A surface that mixes exposed aromatic rings with arginines and small polar groups asks two things of a binder at once: cover the greasy patches, and replace the hydrogen bonds that polar atoms lose when water is pushed away. That was the problem posed by this site on a Fur family transcriptional regulator from Sphingobacterium.

The target sequence: MEEAKDMIMTLLADNGYVVSQKRRVIIDILCRKKYIQSVDDFWWDIRRQHNISWATVYNTIRLLVQIGCVIPADTESRQQQFTLCV

The starting design, a 94-residue minibinder: MKDVEKVIEEAKEKAKKILEKGKGEESEREIKELAKSLKKFLEENGLPYLKDKEYGGSVPAYEVVEDIAEALKEGEINLSEFALDLFLELLKQQ

The two are predicted to dock like this:
């Protein structure tokens, strides 16, 4: 589990990104769940313990897509589904 | 709609200047002013939400602007430019 998080943090650094603790929380939870069935559900799980906005969650997911850690699961369904691929 | 590429290009130039000055009260004031100008642009174009044709659904547009501001407060140029590029990408789909 920590191997995936370590890989993501390395890829972020290699691509020149330094991220806040809020984004690290998002990444940690993603590494545990591995799959996002919907961004709303994923955000709600985070909101149980963390005051993080929907847009910060979404933008973090999109950053991970850009660097290759996350891929869309089904873009034709328009359900905002994603999967961890590291 | 106004030329969104020009709006975002101007926002990127302001972001660079803000980050060059370093953190402080002036930087925070300028970040707030930039966020207000981007929100005004959204308001003038009637865009409280941005459709996302590639990944589906809608994104709360004013929160995207707030995430840009947060990246600037962290002092990270690459994250700030990513946030602005994402904003541009969504704006172009409207």
């Amino acid at each position: 589990m920590e191997e995936a998080k370590d890989m993501i943090m390395t890829l972020l650094a290699d691509n020149g990104y330094v991220v806040s603790q809020k984004r690290r929380v998002i990444i940690d939870i993603l590494c545990r769940k591995k799959y996002i069935q919907s961004v709303d559900d994923f955000w709600w799980d985070i909101r149980r313990q963390h005051n993080i906005s929907w847009a910060t969650v979404y933008n973090t997911i999109r950053l991970l897509v850009q660097i290759g850690c996350v891929i869309p699961a089904d873009t034709e369904s328009r359900q905002q589904q994603f999967t961890l691929c590291v | 709609m106004k030329d969104v590429e020009k709006v975002i290009e101007e926002a990127k130039e302001k972001a660079k200047k803000i980050l060059e000055k370093g953190k402080g009260e002036e930087s925070e004031r300028e970040i707030k002013e930039l966020a207000k100008s981007l929100k005004k642009f959204l308001e003038e174009n009637g865009l409280p939400y941005l459709k996302d044709k590639e990944y589906g659904g809608s994104v709360p547009a004013y929160e995207v602007v707030e995430d840009i501001a947060e990246a600037l407060k962290e002092g990270e140029i690459n994250l700030s430019e990513f946030a602005l590029d994402l904003f541009l990408e969504l704006l172009k789909q409207q």

All structures and outcomes here were computed, and none was checked by experiment. In the starting model, the binder met the target with two strands, its third and fourth helices, and nearby loops. Each candidate was made by mutating the parent sequence, meaning the best binder up to that point, and was compared with it.

The first candidate was N78K, in helix 4, where the asparagine lay against target G16 and Y17 and hydrogen-bonded to the G16 backbone. The mutation was predicted to be tolerated, with no gain, and was not kept. Lysine held both neighbours and bonded to the backbone of target N15 instead, apparently an even trade, although binder E70 lost its salt bridge to target K22.

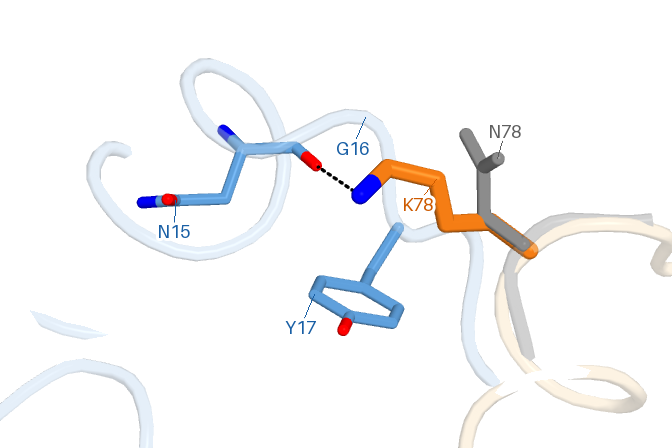
N78K beside target N15, G16 and Y17, with the old side chain in gray, the new one in orange and target residues in blue. These views use one predicted model apiece and draw its polar contacts as dashes; the text goes by what most predictions agree on, which may be fewer bonds.

K32V+S58K changed a helix 2 lysine with no stable target contact and a strand 2 serine that grazed target W54 and Q80. The modelled interaction got much weaker. Neither position gained or lost a partner, so the contacts did not explain the drop.

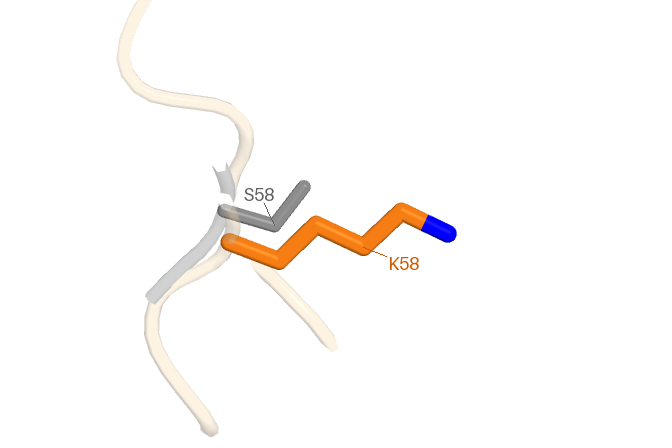
S58K, with no target residue near enough to draw.

K23E reversed the charge of a loop residue that had no lasting contact with the target. It scored level with the parent sequence, which stayed in place. The glutamate found no partner either.

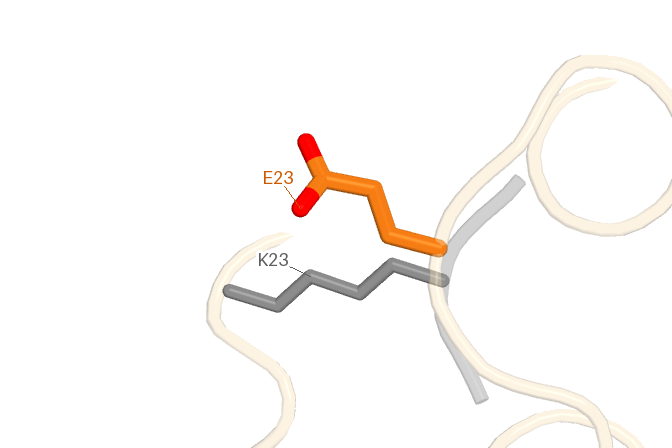
K23E, with no target residue within drawing range.

G57I put a branched side chain on strand 2, where glycine had only brushed target R78 and Q80. This candidate was a better predicted binder and became the parent sequence. Isoleucine nestled against target W54, Y58, Q80 and F82, while binder V59 gained contact with target A55. Binder Y55 and G56 lost their backbone hydrogen bonds to target Q80, but covering the aromatic patch with hydrocarbon probably more than repaid that cost.

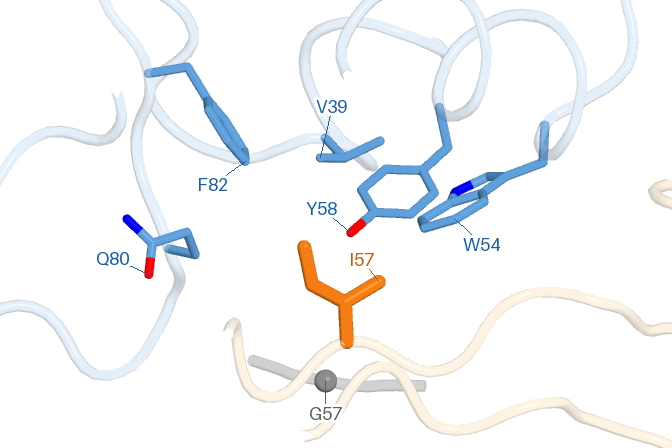
G57I among target V39, W54, Y58, Q80 and F82.

In helix 4, N78P+S80T replaced the asparagine bonded to the target's G16 backbone and a serine outside the interface. Predicted binding hardly moved, and the pair was set aside. Proline still rested on target G16 and Y17 without the hydrogen bond, suggesting that the bond was worth little. The threonine made no steady contact.

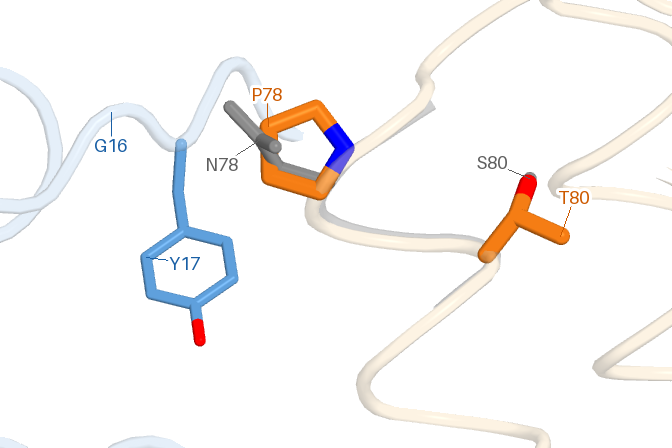
N78P+S80T with target G16 and Y17.

N78K was then tried on the parent sequence carrying G57I, where the asparagine still touched target G16 and Y17. The prediction was again neutral, so asparagine stayed. As before, lysine moved the hydrogen bond to the backbone of target N15.

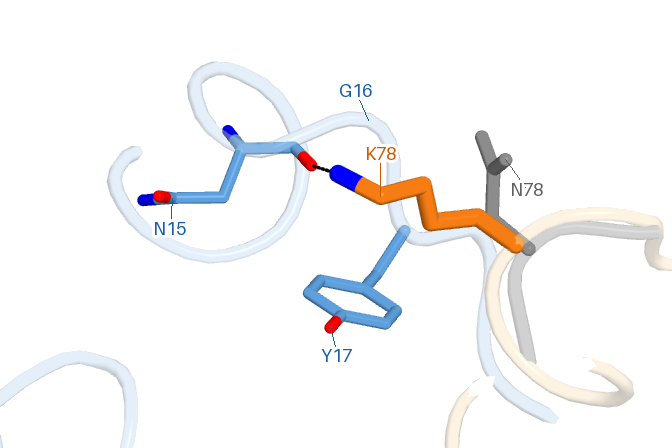
N78K near target N15, G16 and Y17.

E74T shortened a helix 3 glutamate that leaned on target S20. The modelled interaction was about as strong as before, and the mutation was not retained. Threonine made no steady contact with the target, which implied that touching S20 had contributed little.

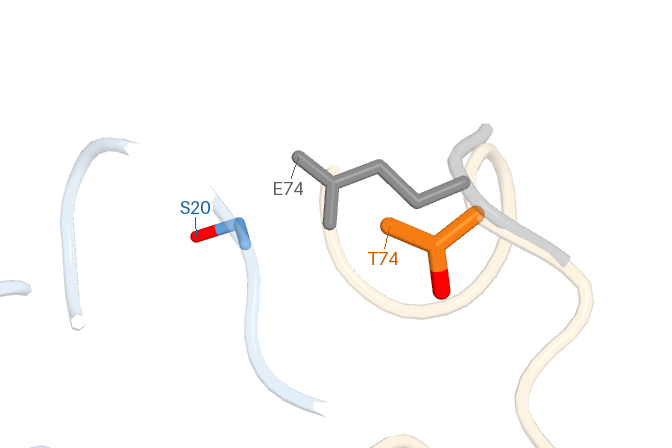
E74T next to target S20.

L79N+A83L altered two positions a turn apart in helix 4: a leucine lying against target R23, and an alanine with no stable contact. The pair was predicted to be advantageous and joined G57I in the parent sequence. The new asparagine hydrogen-bonded to target R23, and the new leucine reached target N59, as binder F82 now did too. Binder D67 lost its salt bridge to target R23 but gained a bond to the target's T56 backbone. Moving bulk along the helix may have improved the fit, though neither mutation could be credited alone.

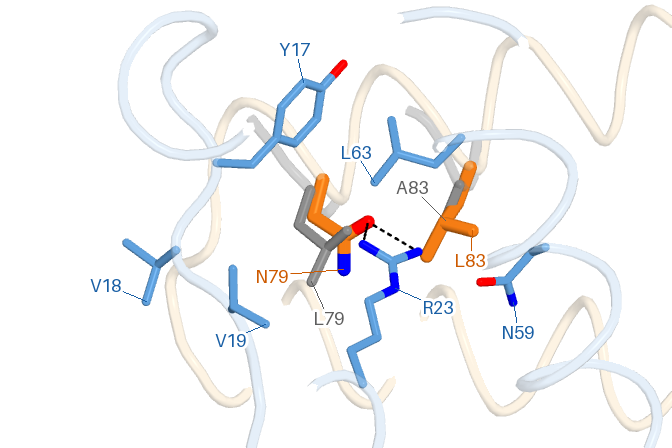
L79N+A83L with target Y17, V18, V19, R23, N59 and L63.

N78K came up again in this new background, replacing the same asparagine beside target G16 and Y17. It scored neither above nor below the parent sequence and was left out. This time lysine touched both residues with no hydrogen bond, further evidence that one was optional here.

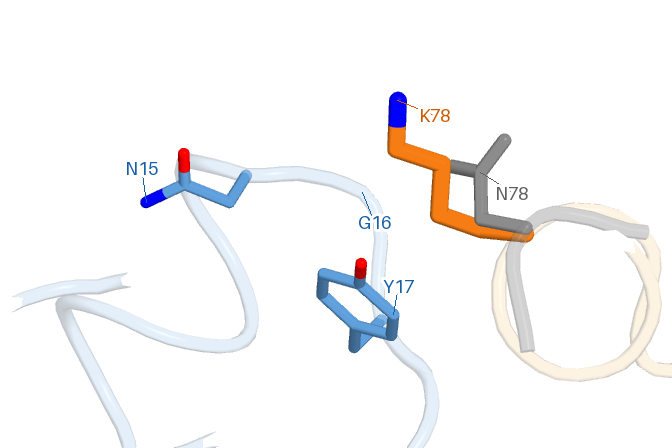
N78K alongside target N15, G16 and Y17.

E63K+D67E changed two acids in helix 3. Binder E63 had touched target S53 and hydrogen-bonded to the backbone of W54 and A55, while binder D67 had bonded to target T56 and N59. The result was a far poorer predicted binder. The pose shifted, with the lysine forming a salt bridge to target D40 and touching W43 and W54, and the new glutamate lying against target W54. The original hydrogen bonds were gone, and they had probably helped hold the binder in register.

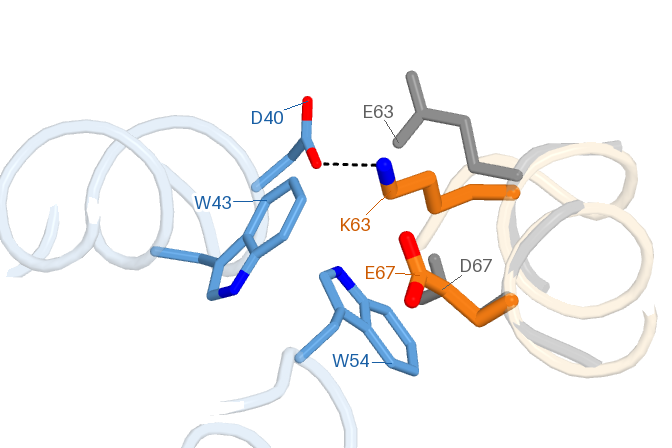
E63K+D67E with target D40, W43 and W54, the old binder overlaid on the new pose.

E54D+S58T made conservative swaps at a loop glutamate that skimmed target Q80 and the strand 2 serine at the edge of target W54. The pair was predicted to be tolerated but brought no benefit, and was dropped. Aspartate had no steady contact and threonine remained marginal, as might be expected at the rim of an interface.

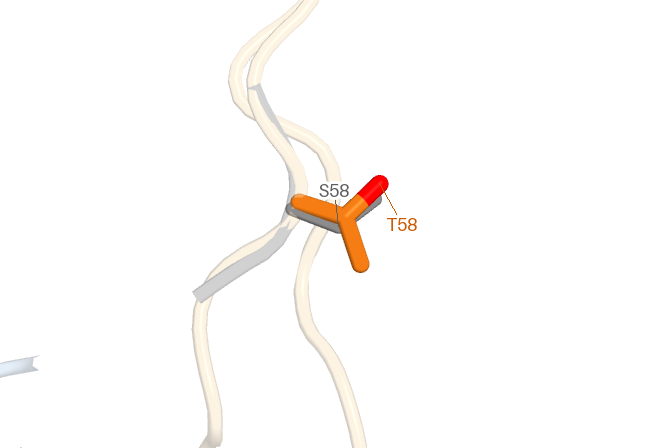
S58T, with no target residue close enough to show.

V59F+N79D replaced a strand 2 valine seated on target W54, A55 and Y58, along with the asparagine bonded to target R23. This candidate scored below the parent sequence. Aspartate made a salt bridge to R23 and phenylalanine kept the valine's partners, but binder I57 lost target F82 and binder P60 lost target W54. The larger ring may have disturbed its neighbours' packing, although this pair could not separate the two mutations.

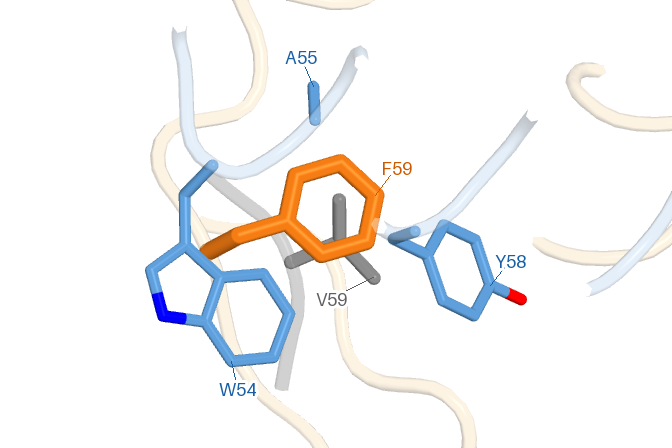
V59F against target W54, A55 and Y58.

N79Y exchanged that same asparagine, the partner of target R23, for an aromatic residue. Modelled binding held steady, and the parent sequence stood. Tyrosine lay against target R23 and L63, and binder E76 gained a salt bridge to R23, while binder D67 lost its hydrogen bonds to target T56. The gains and losses plausibly cancelled.

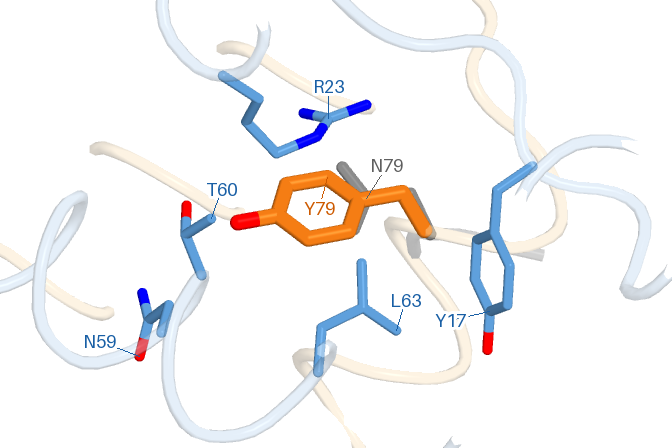
N79Y among target Y17, R23, N59, T60 and L63.

E63F+V64L, in helix 3, replaced the glutamate bonded to the backbone of target W54 and A55, and a valine that only grazed A55. The modelled interaction got weaker. Both new residues made just glancing contact with target A55, the leucine also with N59. A phenyl ring cannot stand in for a carboxylate as a partner for backbone amides, which was a likely part of the cost.

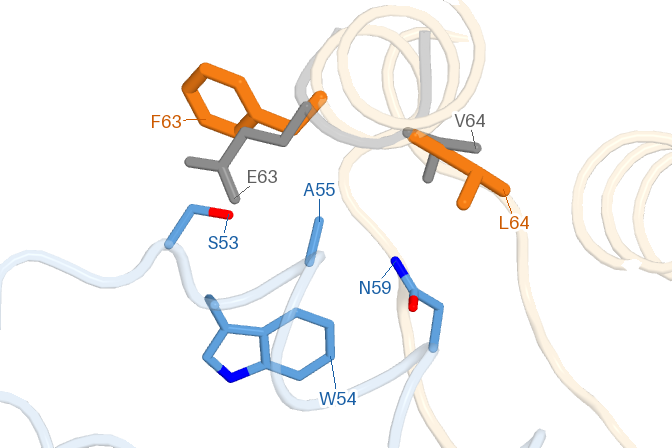
E63F+V64L near target S53, W54, A55 and N59.

E63T+L90F paired a different replacement of that glutamate with a change to a helix 4 leucine that hardly reached target Y58. The combination was predicted to be damaging. Phenylalanine did settle against Y58, but threonine only brushed target A55. Although polar, it was probably too short to make the glutamate's backbone bonds.

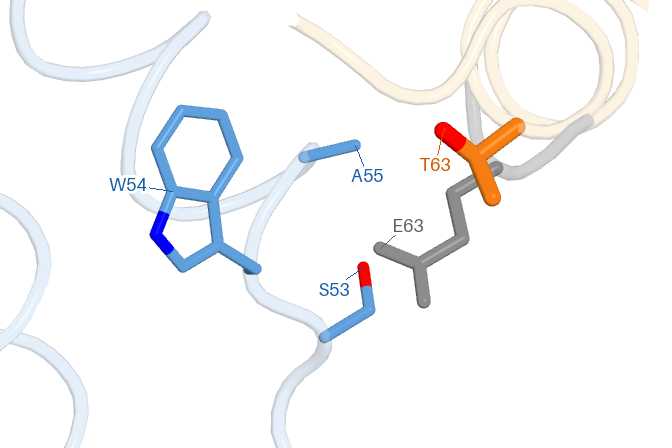
E63T with target S53, W54 and A55.

E63L+F82H changed the glutamate again, together with a helix 4 phenylalanine surrounded by target Y17, N59, R62, L63 and Q66. It scored far below the parent sequence. Leucine made no stable contact, and histidine retained only target Y17. Losing a polar anchor and a broad packing contact together could account for the size of the drop.

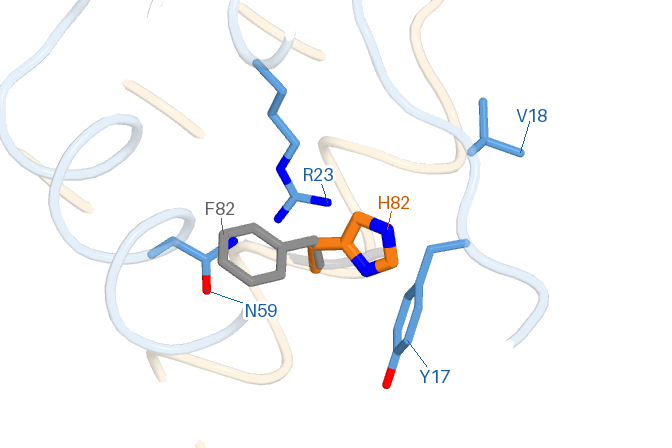
F82H with target Y17, V18, R23 and N59, the old binder overlaid on the new pose.

E54N+F82M combined a change to the loop glutamate at the fringe of target Q80 with another replacement of that well-enclosed phenylalanine. A poorer predicted binder resulted. Asparagine stayed peripheral, while methionine kept target Y17, R62 and L63 but missed N59 and Q66. A flexible chain probably covered this patch less well than a flat ring, though the loop mutation may also have contributed.

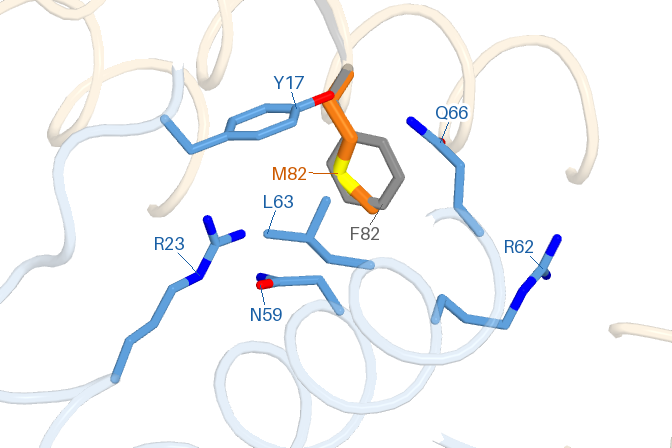
F82M among target Y17, R23, N59, R62, L63 and Q66.

L83A+E89D shortened two helix 4 residues, the leucine resting on target N59 and a glutamate salt-bridged to target R62. The modelled interaction weakened. Aspartate preserved the salt bridge, but alanine scarcely reached N59, and binder D67 lost its packing and backbone bond with target T56. This fitted a useful role for the leucine's bulk without isolating it.

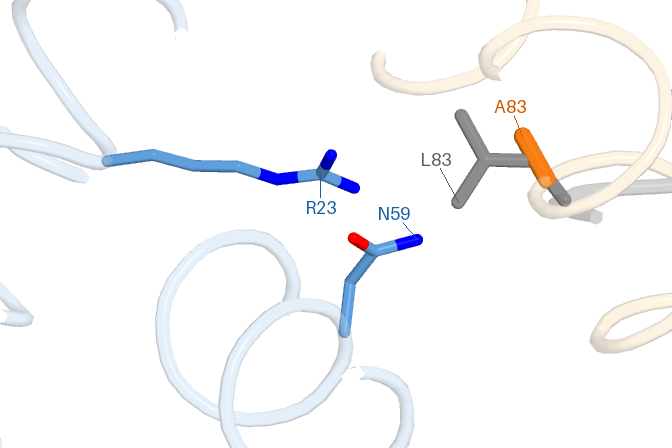
L83A beside target R23 and N59.

V59F was also tried alone, replacing the valine on target W54, A55 and Y58. It was predicted to be severely damaging. The ring touched the same residues, but binder P60 came away from target W54, and binder E63 lost its bond to the W54 backbone. Crowding was again the likely cause. Since V59F+N79D had suffered less, the aspartate's salt bridge may have partly compensated in that candidate.

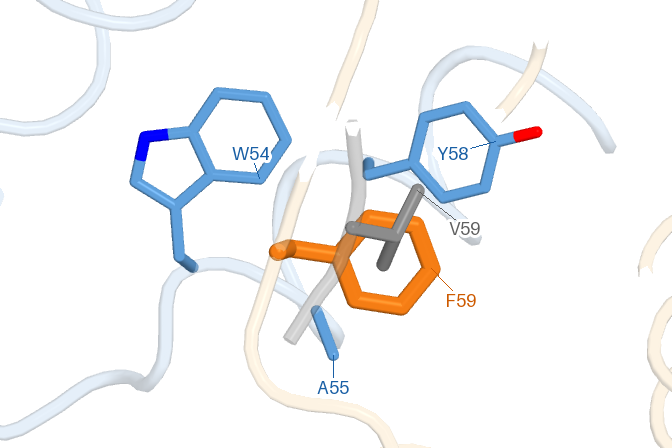
V59F with target W54, A55 and Y58.

The best design overall carried G57I+L79N+A83L. It was a far better predicted binder than the starting design, and its interface was modelled with confidence.

Its sequence: MKDVEKVIEEAKEKAKKILEKGKGEESEREIKELAKSLKKFLEENGLPYLKDKEYGISVPAYEVVEDIAEALKEGEINNSEFLLDLFLELLKQQ

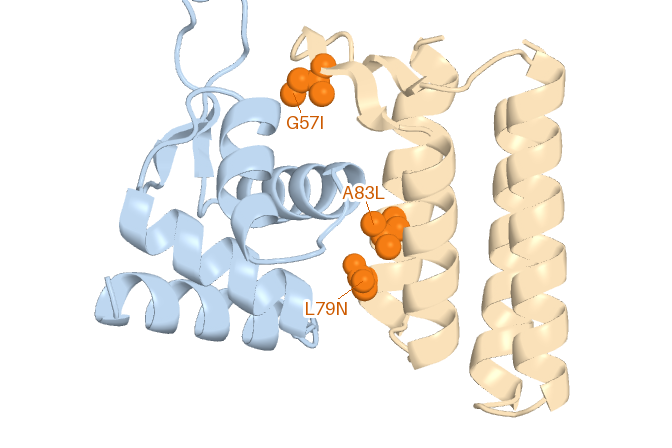
The final complex, with the target in pale blue, the binder in pale orange and side chains that differ from the start as orange spheres.

The predictions favored aliphatic side chains of the right size against the target's aromatic patch. Isoleucine at binder position 57, covering target W54, Y58 and F82, was the one mutation that helped by itself. Position 59 suited valine, with binder P60 on target W54 beside it, and phenylalanine there was one to avoid. In helix 4, the models preferred phenylalanine at 82 and the combination of asparagine at 79, facing target R23, with leucine at 83 on target N59. Tyrosine served about as well at 79. Binder D52, Y55, L86 and E89 also gathered around target R62, although their individual roles were not tested.

On the polar side, the predictions favored keeping binder E63 bonded to the backbone of target W54 and A55, and binder D67 bonded to target T56 and N59. Every candidate that replaced binder E63 or F82 scored lower, though each carried a second mutation. The changes tried at binder positions 23, 74 and 78 made little difference. Overall, the models rewarded filling gaps beside the existing contacts while leaving the acidic anchors in place and uncrowded.